# Mutating a minibinder against a bacterial IFT52 GIFT domain-containing protein

Target sequence: MPRKIKIAWDISHLEFTIEDHYYFSILKSEIKRSGAVVKEVDSLKDIIKYDVAVLNYPEKPFTRMEAKLINRYIEGGNKVIITGYYNNEDRIADRINTLSRDFGLSLNKDQIRDKLNNEDGDQLLVVTSRVSSYNDSVSRVFLPCAASVSIKGTRVTPIILREKSRYSRRETVIAAEVKVGEGVFILLGTCVFWDNFAIRKYDNLRFSLNLLLG

Starting minibinder, 91 residues: MDLAGFSSRLRYLFLFFFFKKLRIAFKENGVSDKDFKKVRKYVVENFDEGKDLESLIEIIEKLIEKSKKNKVVKKVLDKAVFRLKKIKEKE

Modelled complex:
Amino acid sequence: MPRKIKIAWDISHLEFTIEDHYYFSILKSEIKRSGAVVKEVDSLKDIIKYDVAVLNYPEKPFTRMEAKLINRYIEGGNKVIITGYYNNEDRIADRINTLSRDFGLSLNKDQIRDKLNNEDGDQLLVVTSRVSSYNDSVSRVFLPCAASVSIKGTRVTPIILREKSRYSRRETVIAAEVKVGEGVFILLGTCVFWDNFAIRKYDNLRFSLNLLLG
Amino acid sequence: MDLAGFSSRLRYLFLFFFFKKLRIAFKENGVSDKDFKKVRKYVVENFDEGKDLESLIEIIEKLIEKSKKNKVVKKVLDKAVFRLKKIKEKE
């Protein structure tokens, strides 16, 4: 019998809630169909009961006590997934970076664009095949309205890169992870890739489940 | 100008996170989740895919007129319209 993965969905930092059916009814249903459990937590102290903690667009800064708790949680073999958005909307990069900086990652305040690899001719609706982790049965993912991720540590690994540009040799990182003790901290530059409006596009559902369950 | 390449539904509903912010504002002002869901239903029923930010503002302004007897709901919706208009000015 496969082990049931338990997912904590934080709501203590003004995040999107998994119980908001307008945005997340599909993701919630597919988590259940996969045999996993997702529950909202209104305090980060409660994540210790769970295998995965999701911080889906946290609009409040993290305290030093919360950052220490999260670090210990990850070191013990657990996964944290945190998602942002482009253009520092709602100061999201500022909020996320109060935590992600401890892990050698920063969310930038830019807008990732791709003139060639996009949905509907909209350069902000980025599509990419360069998924190097969590990619079982994943060919392409759709990453609308993303900011790039800066990597400052040598232990950080890109998960998603934008397609290569003819006009720049620099890589654009859209998502990255860092191993911390026995666990992993994951930062994604967009929070809308797994909502009801995007999750069925390209391989987003498969990637989202790989991310949560892998 | 790349405005013609934007999906209006994706841009307005995702980029502004309208219902997320409205739900938080209703909660902070003591409005029940039941009343929030009525407001959301009205907006969704009147807002088509492909509509723009101006159309969303007009829908909310109509809802404000319908909510004159509920001062708390009206107050929250007035603030939402003000914020949407500030965002529109950046376009």

All structures and outcomes here come from prediction rather than measurement, and real binding may differ.

## R9H

Q: Binder R9, in helix 1, has no steady contact with the target. What does histidine do there?

A: The modelled interaction is about the same. H9 rests against target L125, to no evident benefit, and the starting sequence remains the working design.

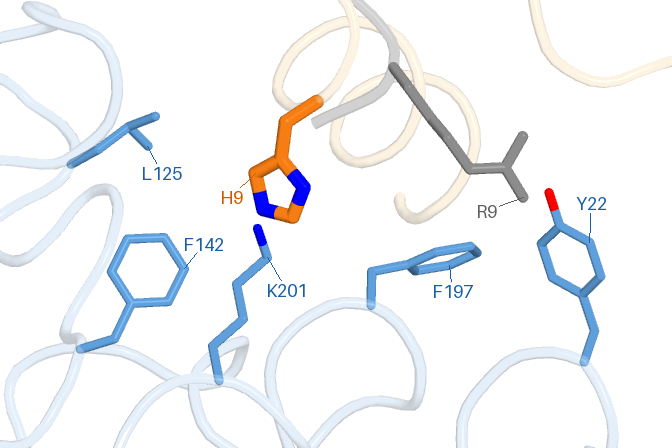
R9H near target L125, F142 and F197, with the old side chain gray, the new one orange and target residues blue. Only one of the repeated predictions is pictured each time, with dashes for its possible hydrogen bonds; the text counts only contacts that most of the models share.

## F17Y

Q: Binder F17, in helix 1, nestles among target F16, Y57, Y85, C191 and V192. How does tyrosine compare?

A: It is expected to make little difference. Y17 keeps Y57 and Y85 but lets go of the others, and is not adopted.

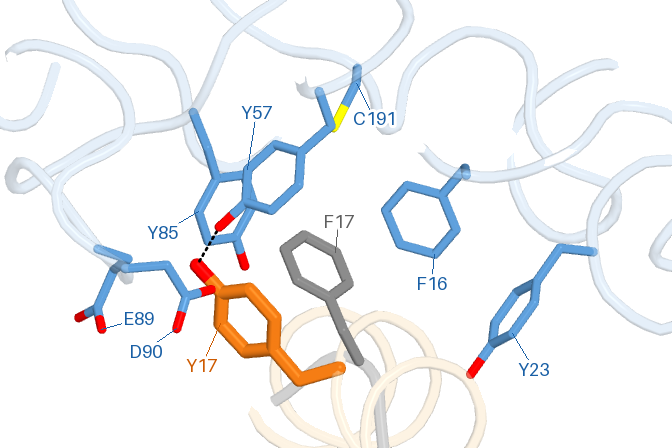
F17Y among target F16, Y57, Y85 and C191.

## F14Y

Q: Binder F14, also in helix 1, makes no lasting target contact. Does adding a hydroxyl matter?

A: The modelled interaction gets stronger, and F14Y enters the working design. Y14 has no steady partner either, but the pose shifts. Binder R11, Y12 and L13 now meet target F197, A198 and C145, respectively, while binder V44 leaves target Y22. The benefit is probably indirect.

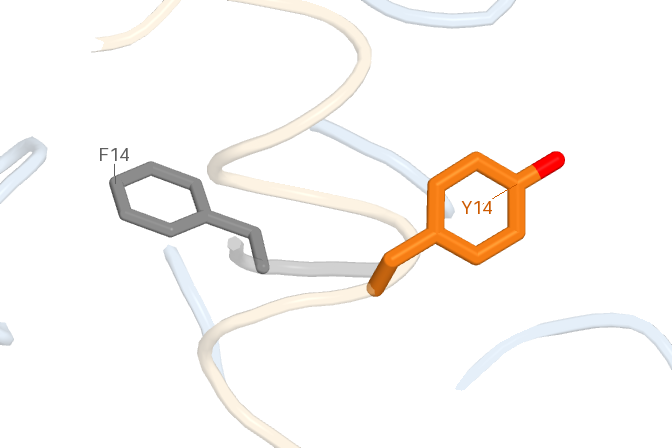
F14Y, with the old binder laid onto the new pose and no target residue close enough to draw.

## R40V

Q: In helix 2, binder R40 forms a salt bridge with target D20 and leans on Y22. What happens with valine?

A: This mutation is expected to hurt and is set aside. V40 holds neither partner, though binder F19 gains a backbone hydrogen bond to target Y23. A short, nonpolar side chain probably has nothing to offer the acidic D20.

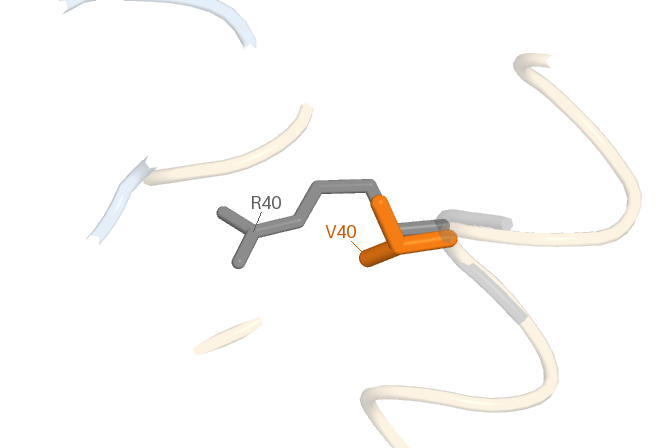
R40V, with the old binder laid onto the new pose and no target residue within drawing range.

## F17Y with Y14 present

Q: Binder F17 still touches target F16, Y57, Y85, C191 and V192. How does tyrosine fare in the shifted pose?

A: The modelled interaction gets weaker, so F17 stays. Y17 retains only Y85, and binder F16 loses target D195. The hydroxyl may fit this largely hydrophobic pocket poorly, at a cost that depends on the pose.

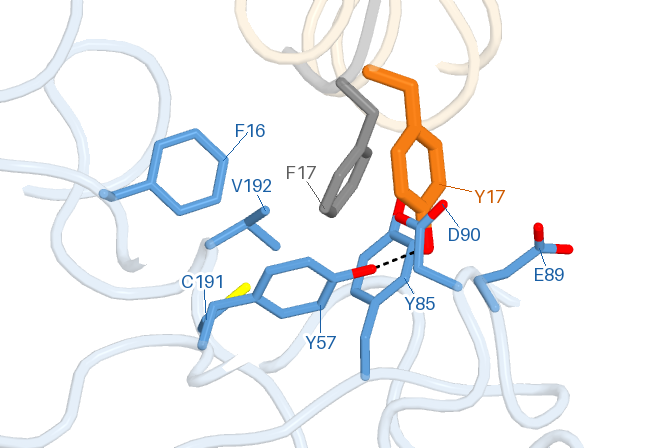
F17Y beside target F16, Y57, Y85, C191 and V192.

## F6M

Q: Binder F6 lies in a loop, without a steady target partner. What does methionine change?

A: The variant weakens the modelled interaction and is dropped. M6 finds no partner either. Binder V44 regains target Y22 and binder Y12 loses target A198, a trade that does not clearly explain the result.

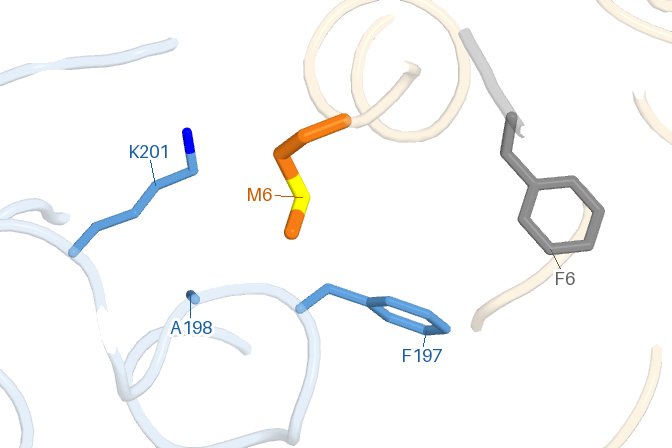
F6M near target F197, A198 and K201, with the old binder laid onto the new pose.

## R11Q

Q: Binder R11, in helix 1, lies against target F197. What if it becomes glutamine?

A: The modelled interaction holds roughly level, and R11 stays. Q11 has no steady contact, which suggests that touching F197 from here adds little.

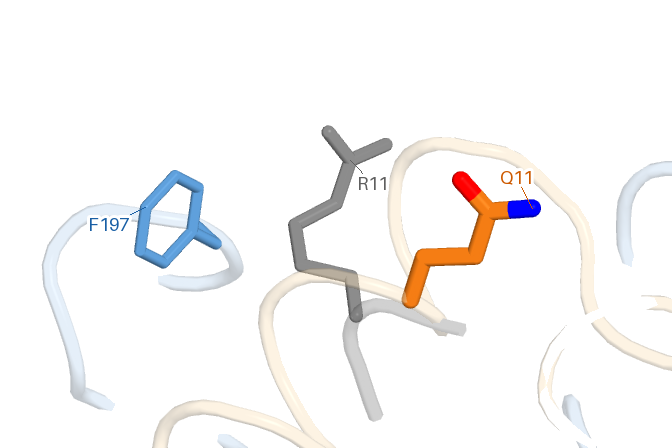
R11Q next to target F197.

## R23Y

Q: Binder R23, in helix 1, only grazes target T17 in this pose. How does tyrosine do?

A: It is expected to hurt badly and is discarded. The variant has no reliable predicted placement on the target. Losing so faint a contact hardly explains that, though arginine may suit the nearby acidic target D20, its partner in the starting design.

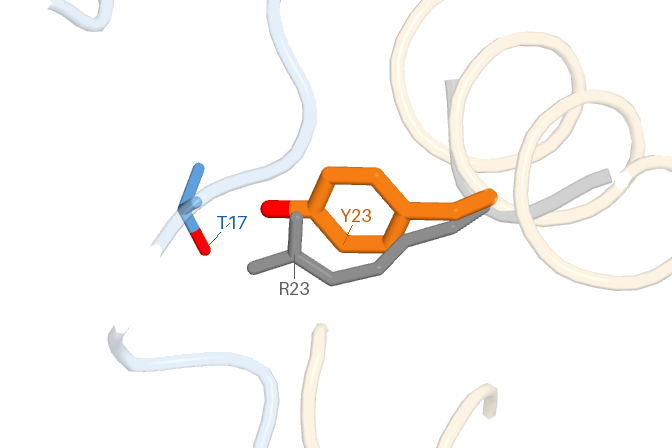
R23Y next to target T17.

## L13I

Q: Binder L13, in helix 1, sits against target Y86 and C145. What comes of swapping in its isomer, isoleucine?

A: The modelled interaction gets weaker, so leucine remains. I13 merely brushes target Y85, and binder M1 and Y12 lose target Y22 and A198, respectively. Branching closer to the backbone may spoil the fit.

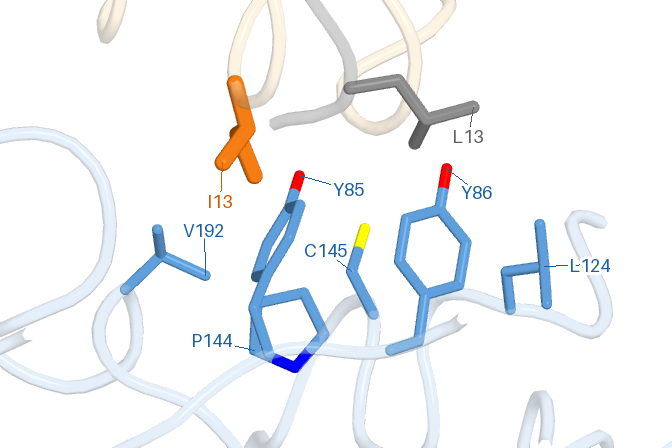
L13I among target Y85, Y86, C145 and V192.

## K20P

Q: Binder K20, in helix 1, forms a salt bridge with target E59, touches E15 and F16, and makes backbone-mediated hydrogen bonds with L14 and Y23. What does proline do?

A: The modelled interaction gets far weaker, with no dependable pose, and K20 stays. Proline removes the charge and the backbone NH and tends to kink helices, so several causes are plausible.

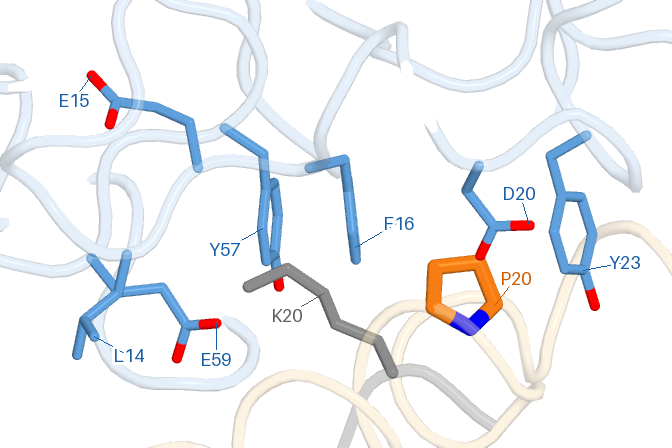
K20P near target L14, E15, F16, Y23 and E59.

## Y12N

Q: Binder Y12, in helix 1, touches target L125, F142, P144, F197 and A198, with hydrogen bonds to Y85 and the F197 backbone. What happens with the smaller asparagine?

A: This is expected to help, and Y12N joins the working design. N12 has no steady contact, but the pose shifts again. Binder R9, L13 and K20 gain target L125, V192 and Y57, respectively, while binder M1, L3 and S8 lose contacts. Removing the bulky ring may let the helix settle better.

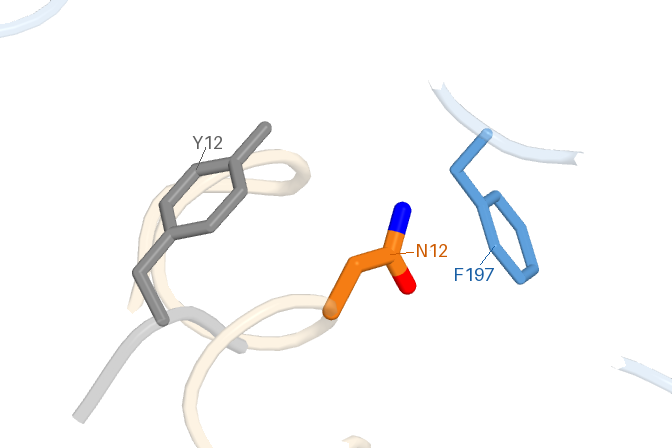
Y12N near target F197, with the old binder laid onto the new pose.

## K21N

Q: Binder K21, in helix 1, forms salt bridges with target E59 and D90. How does asparagine compare?

A: It is expected to hurt greatly, so lysine is retained. N21 scarcely reaches either acid, probably because it lacks both the length and the positive charge.

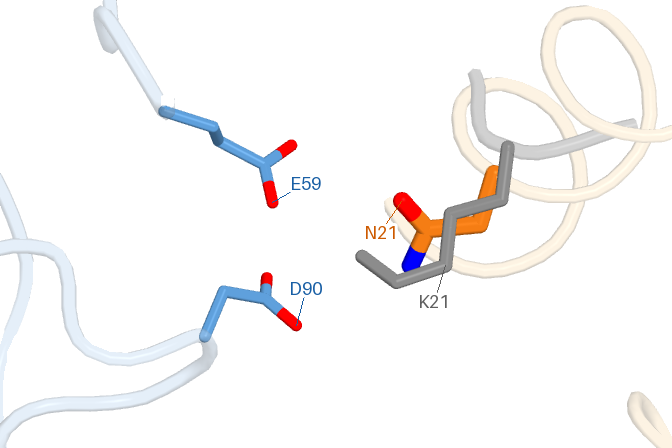
K21N facing target E59 and D90.

## R9Y

Q: Binder R9 now pairs with target E119, touches L125 and F142, and sits near the like-charged K201. What does tyrosine bring?

A: The modelled interaction is essentially unchanged, and R9 stays. Y9 lies against target L125, F142, P144 and K201. Broader packing and relief from repulsion may offset the lost salt bridge.

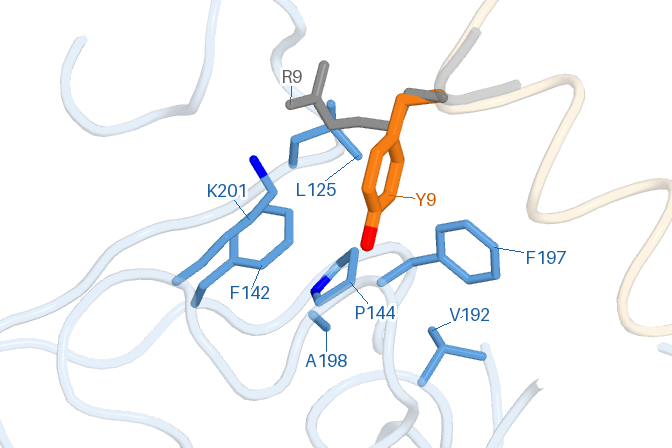
R9Y beside target L125, F142, P144 and K201.

## R40Q

Q: Binder R40 still bridges to target D20 and rests on Y22. What about glutamine?

A: The modelled interaction gets stronger, and R40Q is carried forward. Q40 hydrogen-bonds to D20. Binder R11 gains a hydrogen bond to target Y22 and binder N12 a backbone one to Y23, although binder K21 loses target E59. Unlike valine, glutamine keeps a polar link to D20, and it may leave the binder more room to settle than arginine does.

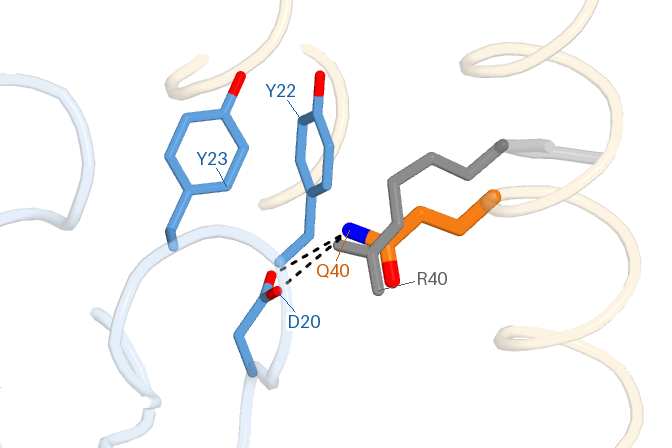
R40Q near target D20, Y22 and Y23.

## R9H with Y14, N12 and Q40 present

Q: Binder R9 now forms salt bridges with target E119 and D120, still near L125 and K201. How does histidine fare here?

A: It is expected to hurt and is not kept. H9 touches target L125 and F142 but neither acid, and binder K21's regained bridge to target E59 does not compensate. When histidine was first tried, R9 had no salt bridges to lose. Histidine may also pack too little to make up for them as tyrosine seemed to.

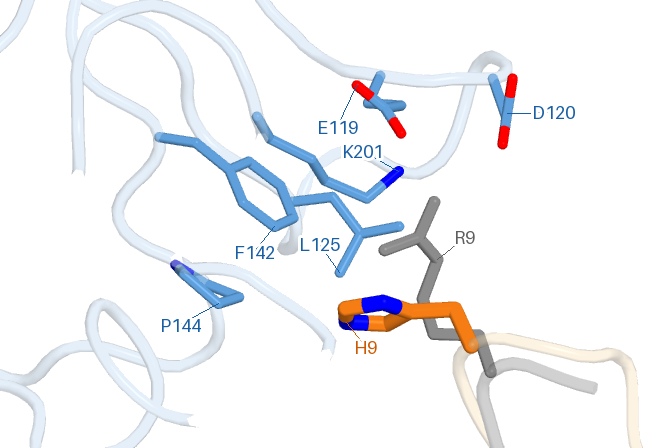
R9H near target E119, D120, L125 and F142.

## What this target wants

The best design combines Y12N, F14Y and R40Q. Its modelled interaction is far stronger than the starting design's, and its interface is predicted with confidence.

Final sequence: MDLAGFSSRLRNLYLFFFFKKLRIAFKENGVSDKDFKKVQKYVVENFDEGKDLESLIEIIEKLIEKSKKNKVVKKVLDKAVFRLKKIKEKE

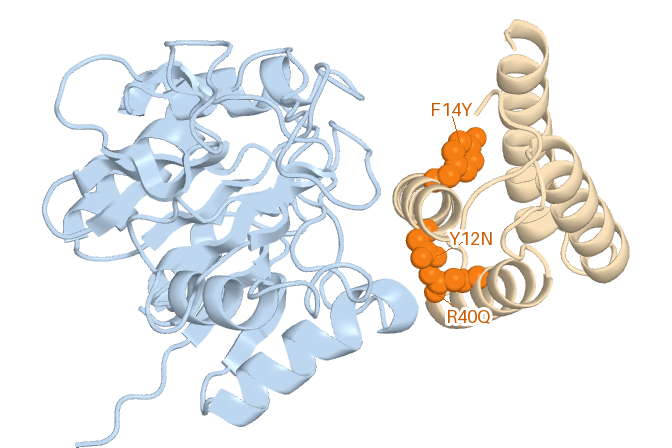
The final complex, with the target pale blue, the binder pale orange and the mutated side chains as orange spheres.

The predictions favor a hydrophobic center on helix 1: leucine at binder position 13 against target V192, and phenylalanine at 17 among target F16, Y57, Y85, C191 and V192. Binder F16, never mutated, packs alongside.

Around that center, they favor long, positive side chains facing the target's acids: binder K20 at E59, K21 at D90, R23 at D20, and R9 at E119 and D120. Tyrosine at 9 did about as well in an earlier design. On helix 2, polar Q40 suits target D20. The small N12 and the non-contacting Y14 seem to help through the overall pose.

The predictions argue most strongly against proline at binder position 20, asparagine at 21 and tyrosine at 23. They also disfavor methionine at 6, isoleucine at 13, valine at 40 and, once the pose has shifted, tyrosine at 17 and histidine at 9.